The target was a two-component system response regulator from a Candidatus Rokubacteria bacterium.

Target sequence: MARDIDVATKDPPTVCIVENDASLRRGLVRLVRGHRLTVEAFAWPGQVLRRLQAGQLHCAVLVLDIHLGKMSGFDLHDRLTQMGLSIPTIFMTGRDDTTSRERVRRLCAKAYLVKPFEDAALIGAIRMALKETR

Starting binder sequence: QFYNFYFFLLVQKVDPEELDNITFEQFKELVKKYDPGAKKIPEKIMKKYLKEFKEMWKIFKEFPPYKASMKKKKKKKKKQ

Co-folded model of the target and the binder:
């Protein structure tokens, strides 16, 4: 009884994107929506944090730029973990280095995408991450 | 899961011809080449990753945006 009701109230999964470059952020939104996926995009880590803390947003997948200015994507991920949130995370970077690769691997991230990356790589990573949450 | 990580690591770095019919030994060497920390992964787990890689690659190599980008890379690789 209760299980059937829970299934019936399931919202479509939301892909959350955090990227401070406005042009890239808009392009990523168009790309993800073009593949019939629900997406919310944010320029700043604080925006997504406030929405998640308030229960006003449920991210099924998080697409997260490592370099977000003052707060890194790794810092945001650590903060979400401290809040008890375990969101499948895909990291994006403009700088591929050994330190970033090792940290992404240790965090068990779903993918590590080096800019510029192929559209298919991002969409594939998102779909694979969504399958694992189902 | 480490398999998604290694899948997208290799797809971004390795020519599609090398990924077709990839053997376990070739897969291990490519993974270690692009992620040296992978040398600590047990072979049983690496075999599981290879199986998942092959399943994902069969689908991914047919995505039109990927095929289009590979056509551009082959044209750009034409050297003087």
């Amino acid at each position: 009884m209760a299980r059937d009701i829970d299934v019936a109230t399931k919202d479509p999964p939301t892909v959350c994107i955090v990227e401070n470059d406005a042009s890239l952020r808009r392009g990523l939104v168009r790309l993800v929506r073009g593949h019939r996926l629900t997406v919310e995009a944010f320029a700043w880590p604080g925006q997504v944090l406030r929405r998640l803390q308030a229960g006003q947003l449920h991210c099924a997948v998080l697409v997260l730029d490592i370099h977000l200015g003052k707060m890194s994507g790794f810092d945001l991920h650590d903060r979400l973990t401290q809040m008890g949130l375990s969101i499948p995370t895909i990291f994006m970077t403009g700088r591929d280095d050994t330190t970033s690769r090792e940290r992404v691997r240790r965090l068990c991230a779903k993918a590590y995408l080096v800019k510029p990356f192929e559209d298919a790589a991002l969409i594939g990573a998102i779909r694979m991450a969504l399958k694992e949450t189902r | 899961q480490f398999y998604n990580f290694y899948f997208f690591l290799l797809v971004q770095k390795v020519d599609p011809e090398e990924l077709d019919n990839i053997t376990f030994e070739q897969f291990k060497e490519l993974v270690k080449k692009y992620d040296p920390g992978a040398k600590k992964i047990p072979e049983k787990i690496m075999k599981k990753y290879l199986k998942e890689f092959k399943e994902m690659w069969k689908i991914f190599k047919e995505f039109p945006p990927y095929k289009a980008s590979m056509k551009k890379k082959k044209k750009k690789k034409k050297k003087q």

All structures and binding effects were computed rather than measured, and they could be mistaken.

## Design 1: F60N

Following F60N, predicted binding was reduced. The substitution exchanged an aromatic ring in the binder's fifth helix for a small polar amide. Neither this design nor the starting sequence, which remained the template, could be placed reliably on the target, so no contact explained the decline.

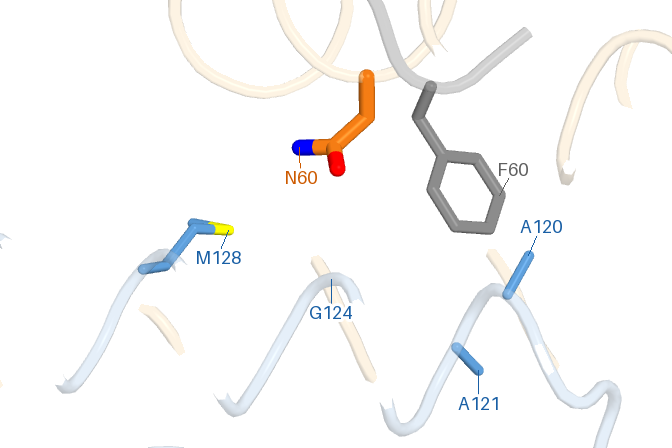
F60N near target A120, A121, G124 and M128, with the old side chain gray, the new one orange and target residues blue. Each close-up shows one of several predicted models, with close polar atoms joined by dashes; the text follows the consensus of the predictions, so the two can differ.

## Design 2: S69H

S69H was tested next, and predicted affinity worsened. An imidazole replaced a small hydroxyl in the binder's sixth helix, but the binding mode remained uncertain and the cause could not be traced.

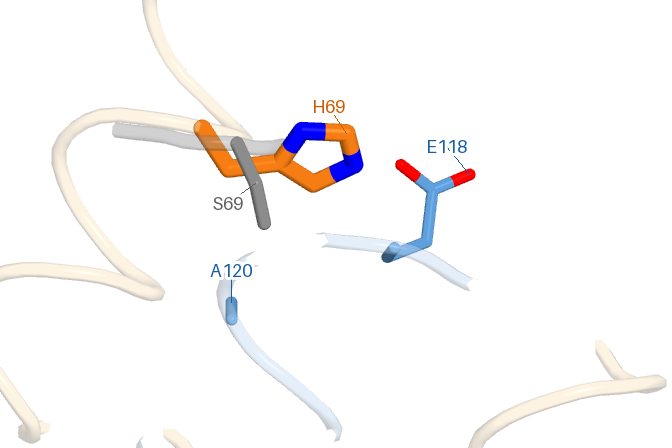
S69H beside target E118 and A120, with the old binder laid onto the new pose.

## Design 3: P65W

With P65W installed, the design was predicted to be an inferior binder. Tryptophan is much bulkier than proline and constrains the backbone less. Without a dependable model of the complex, neither difference could be held responsible.

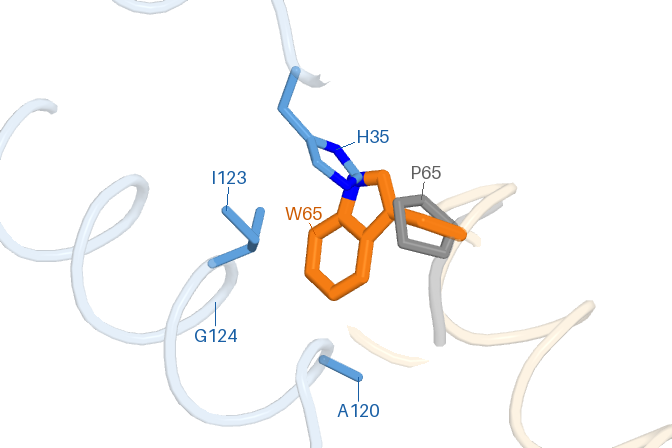
P65W near target H35, A120, I123 and G124, with the old binder laid onto the new pose.

## Design 4: G37Q

The computed effect of G37Q was neutral. Adding a polar side chain to the binder's fourth helix left its placement unresolved, and G37 was retained.

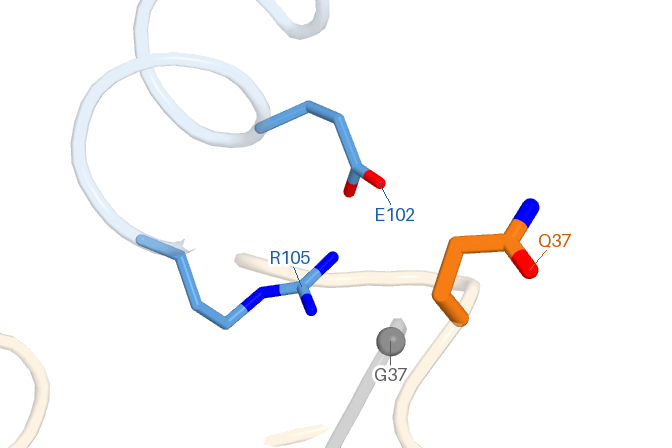
G37Q with target E102 and R105.

## Design 5: N4H, Y6P and F8K

After N4H, Y6P and F8K were introduced together, modelled binding weakened. All three lay in the binder's first helix, where proline could have disturbed the backbone and lysine replaced a hydrophobic ring with a charge. The complex was still ill defined, and their effects could not be separated.

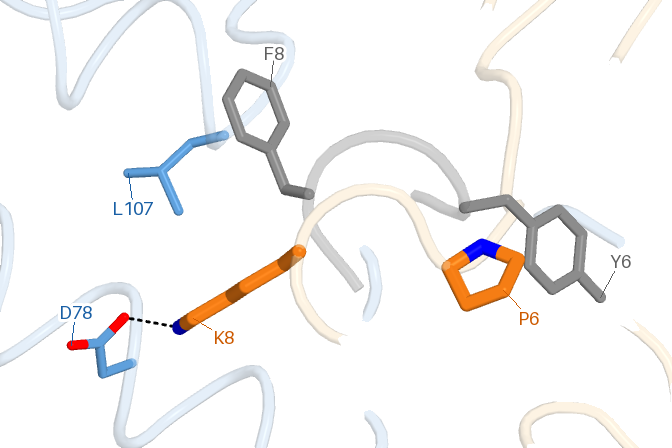
F8K and Y6P with target D78 and L107, with the old binder laid onto the new pose.

## Design 6: F60E

For F60E, predicted affinity fell. No trustworthy contacts were available, but both a neutral and a charged polar residue had now fared worse than phenylalanine. This suggested that the position needed hydrophobic bulk, whether for folding or for binding.

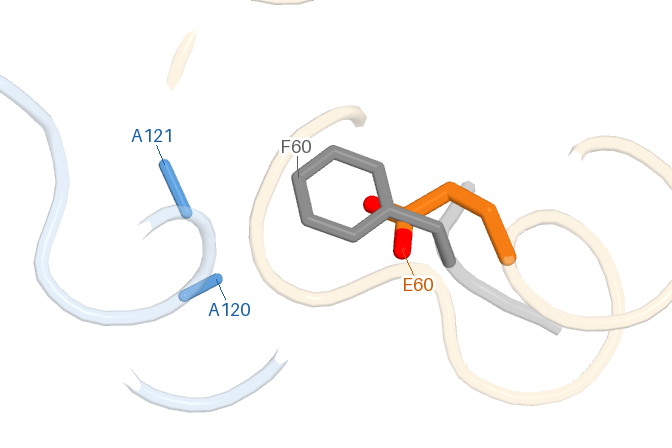
F60E near target A120 and A121.

## Design 7: Y3R

Carrying Y3R, the design was expected to bind about as well as the template. A positive charge in place of this first-helix ring did not settle the binder on the target, and the starting sequence was kept.

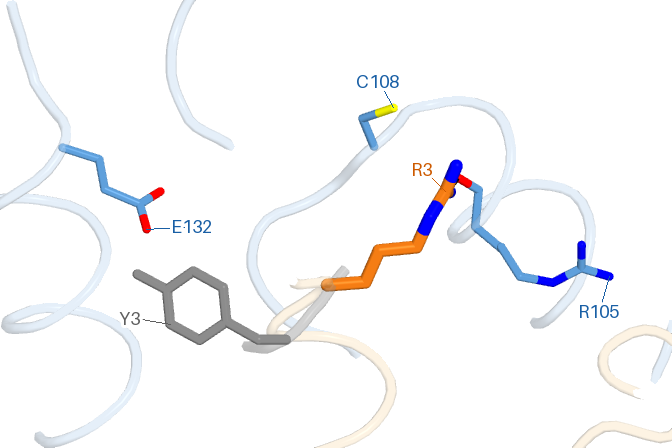
Y3R with target R105, C108 and E132.

## Design 8: N4S

The predicted effect of N4S was strongly favorable, and this design became the template. For the first time the binder adopted a well-defined position, with S4 hydrogen bonding to the backbone of target K110, in the loop leading into a strand. Serine's short side chain may have let the first helix approach more closely than asparagine allowed, although a single bond might not account for so large a gain.

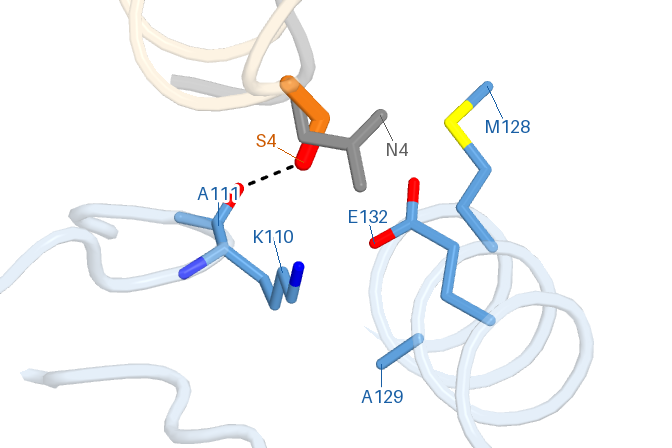
N4S among target K110, A111, M128, A129 and E132.

## Design 9: Q12L

Following Q12L, predicted binding was greatly reduced. In the template, Q12 of the first helix hydrogen bonded to the backbone of target Y112 and V114 and rested against L113. With leucine, the complex could no longer be modelled reliably. A glutamine amide can both donate and accept hydrogen bonds along a strand edge, whereas leucine probably left those backbone groups without a partner.

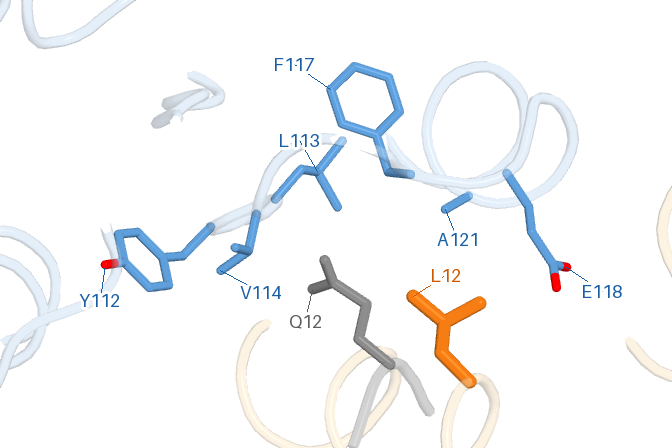
Q12L beside target Y112, L113, V114, F117, E118 and A121.

## Design 10: Q1N, F2Q and K71A

Q1N, F2Q and K71A were made together, and predicted affinity improved, so all three entered the template. Binder positions 1 and 71 made no lasting contact with the target before or after. F2, in the N-terminal loop, had made none either, but Q2 lay against target R105 and hydrogen bonded to its backbone. This was a plausible source of the gain, though no design isolated it.

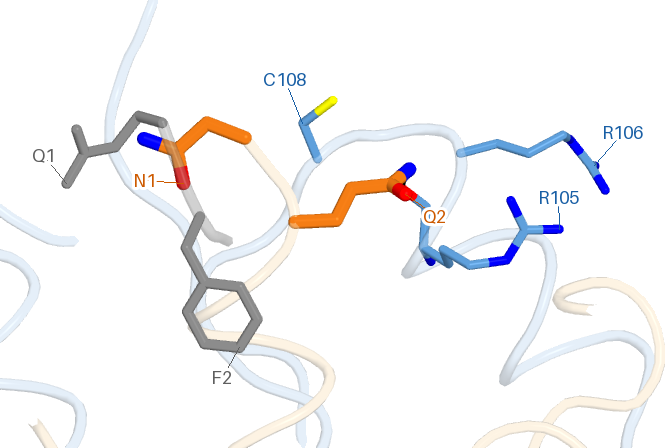
F2Q and Q1N near target R105, R106 and C108, with the old binder laid onto the new pose.

## Design 11: S69Q

With S69Q in place, the design was modelled as an equivalent binder and was not adopted. S69 had hydrogen bonded to target E118, whereas glutamine merely leaned against it. The salt bridge from binder K73 to E118 also disappeared, as did the contact of binder L9 with target R101. These interactions therefore seemed dispensable, or were offset in ways the contacts did not reveal.

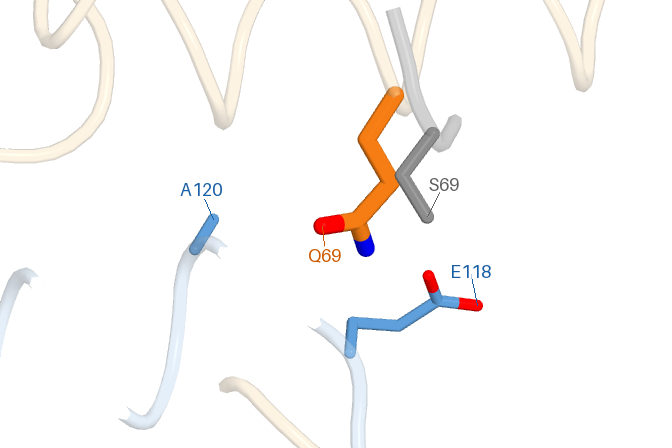
S69Q with target E118 and A120.

## Design 12: Q12A

The computed effect of Q12A was unfavorable. Alanine gave up the hydrogen bonds to target Y112 and V114 and the contact with L113, while binder Y66 lost touch with target A120. The penalty was smaller than with leucine, perhaps because a methyl group simply vacated the site without crowding it. Both results pointed to a need for the amide.

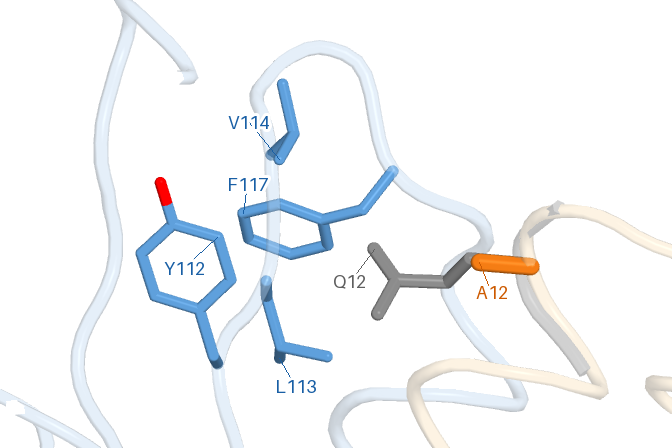
Q12A beside target Y112, L113, V114 and F117.

## Design 13: F8W

Following F8W, predicted binding was enhanced, and the substitution was carried forward. Like phenylalanine, tryptophan reached from the first helix to target A111 on the strand and to A121, G124, A125 and M128 on a helix. Alanine and glycine leave room for a large ring, so the indole probably filled this hydrophobic surface more completely. The gain came even though the contact between binder P65 and target A120 weakened.

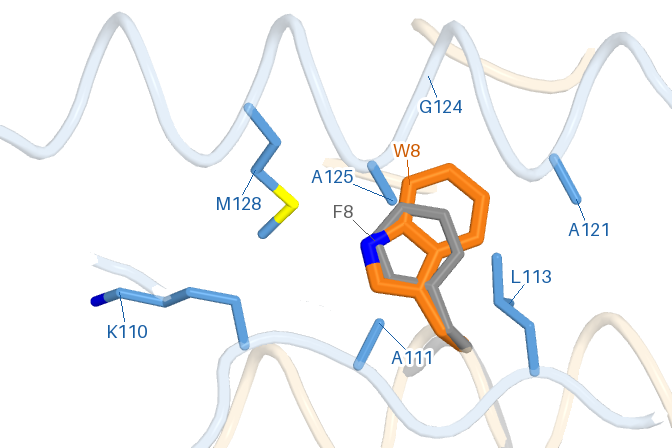
F8W among target K110, A111, L113, A121, G124, A125 and M128.

## Design 14: D35Y

When D35Y was tested, predicted affinity worsened. D35, in a binder loop, formed a salt bridge with target R105 while sitting near the like charge of E102. Tyrosine contacted R101, E102 and R105 and hydrogen bonded to the latter two, but could not pair charges. Elsewhere, binder Y3 lost its hydrogen bond to target E132, and binder L9 lost contact with R101. The salt bridge may have been worth more than the broader neutral contact, and D35 was kept.

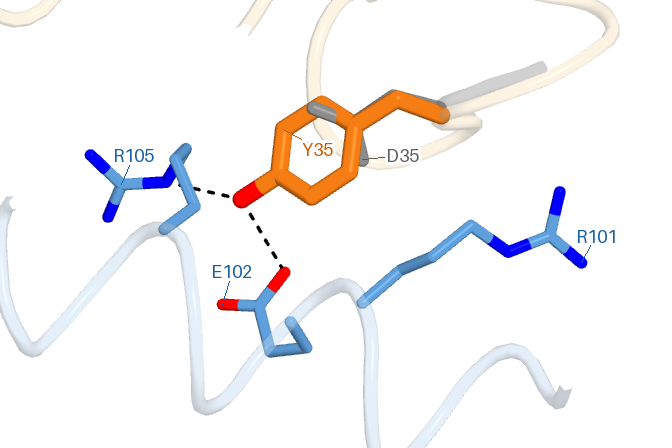
D35Y with target R101, E102 and R105.

## Design 15: F5S, Q12K and F63L

With F5S, Q12K and F63L installed, the design was predicted to be a far inferior binder. In the template, F5 lay against target R101, V104, R105 and Y112 and shared a backbone hydrogen bond with K110. Q12 held the strand edge, and F63, in a loop, covered target A120, I123 and R127. The variant had no well-defined binding mode. Earlier results made the loss of Q12 a likely contributor, but removing either ring could also have mattered.

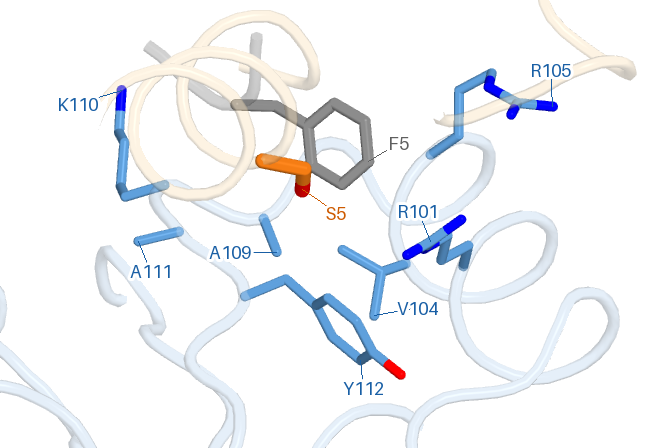
F5S among target R101, V104, R105, A109, K110, A111 and Y112.

## Design 16: P65L

The modelled effect of P65L was unfavorable, and proline was retained. At the start of the sixth helix, P65 only grazed target H35 and A120, whereas leucine pressed against both and reached D119 and I123. Binder D35 gained a salt bridge to target R101, but binder L9 and Y34 lost their interactions with that arginine, and Y3 lost its bond to target E132. As tryptophan had also fared worse, proline's compact, rigid shape may have helped position this region.

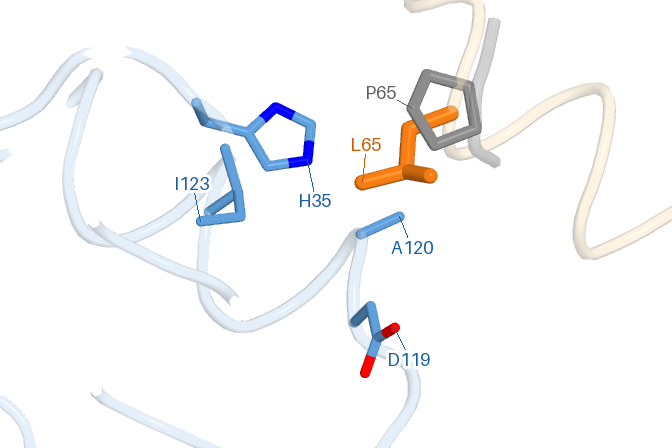
P65L with target H35, D119, A120 and I123.

## Design 17: Y3F

Following Y3F, predicted binding was enhanced, and this design became the template. Y3 had rested on target M128 and hydrogen bonded to E132, whereas phenylalanine only brushed M128. The contacts did not explain the improvement. They did suggest that the bond to E132 was expendable, making its loss a doubtful explanation for the D35Y and P65L results.

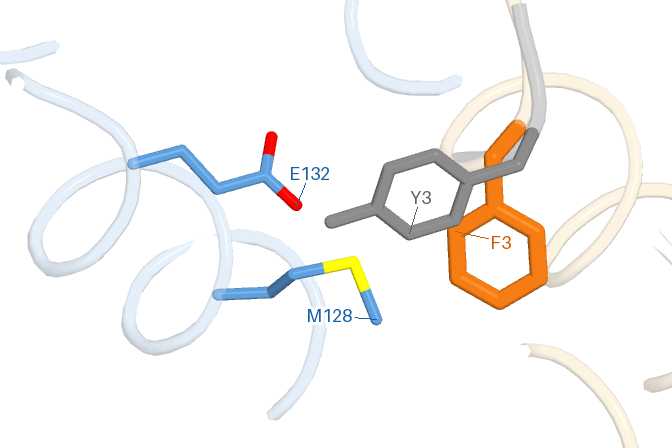
Y3F with target M128 and E132.

## Design 18: G37S

For G37S, predicted affinity was maintained, and glycine was kept. Serine turned a marginal contact with target R105 into a hydrogen bond, but binder Y6 and D35 no longer lay snugly against that arginine. The gain and losses may have cancelled.

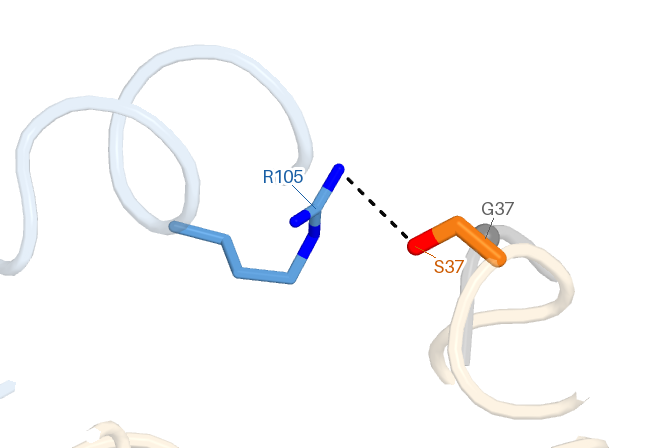
G37S beside target R105.

## The resulting binder

Design 17 was the best overall, combining Q1N, F2Q, Y3F, N4S, F8W and K71A. It was predicted to bind far better than the starting sequence, through a well-defined interface.

Final binder sequence: NQFSFYFWLLVQKVDPEELDNITFEQFKELVKKYDPGAKKIPEKIMKKYLKEFKEMWKIFKEFPPYKASMAKKKKKKKKQ

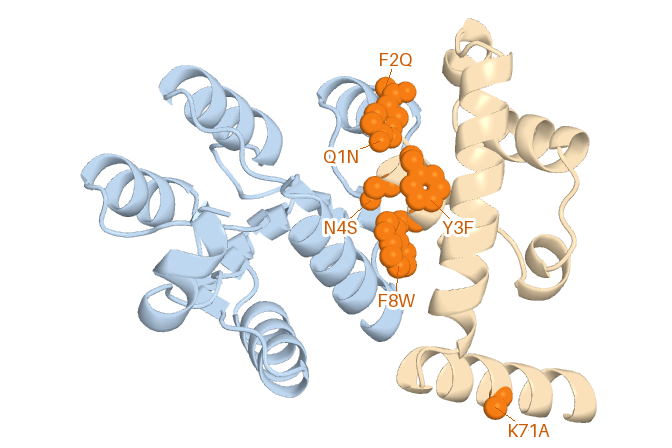
The final complex, with the target pale blue, the binder pale orange and side chains that differ from the start shown as orange spheres.

## What the predictions favored

The binder's first helix carried the core of the interface. The predictions favored a small hydroxyl at position 4 for the backbone of target K110, and a glutamine at position 12 for the backbone of Y112 and V114. Position 8 called for a large aromatic side chain, preferably tryptophan, over target A111, A121, G124, A125 and M128. F5 covered the neighboring surface around target V104 and Y112, although it was never tested alone.

Around this core, the predictions favored an acidic residue at binder position 35 opposite target R105, phenylalanine over tyrosine at position 3, and possibly glutamine at position 2. Binder F60 and F63 supplied hydrophobic contact at target A120, with F63 extending to I123, though neither was tested singly in a well-defined complex.

The substitutions to avoid were those that removed the Q12 amide, put a polar residue at position 60, exchanged D35 for tyrosine or placed a bulky side chain at position 65. Adding contacts at the rim did not in itself raise predicted affinity. The clearest preferences were for satisfying the target's exposed backbone and filling the hydrophobic surface beside it.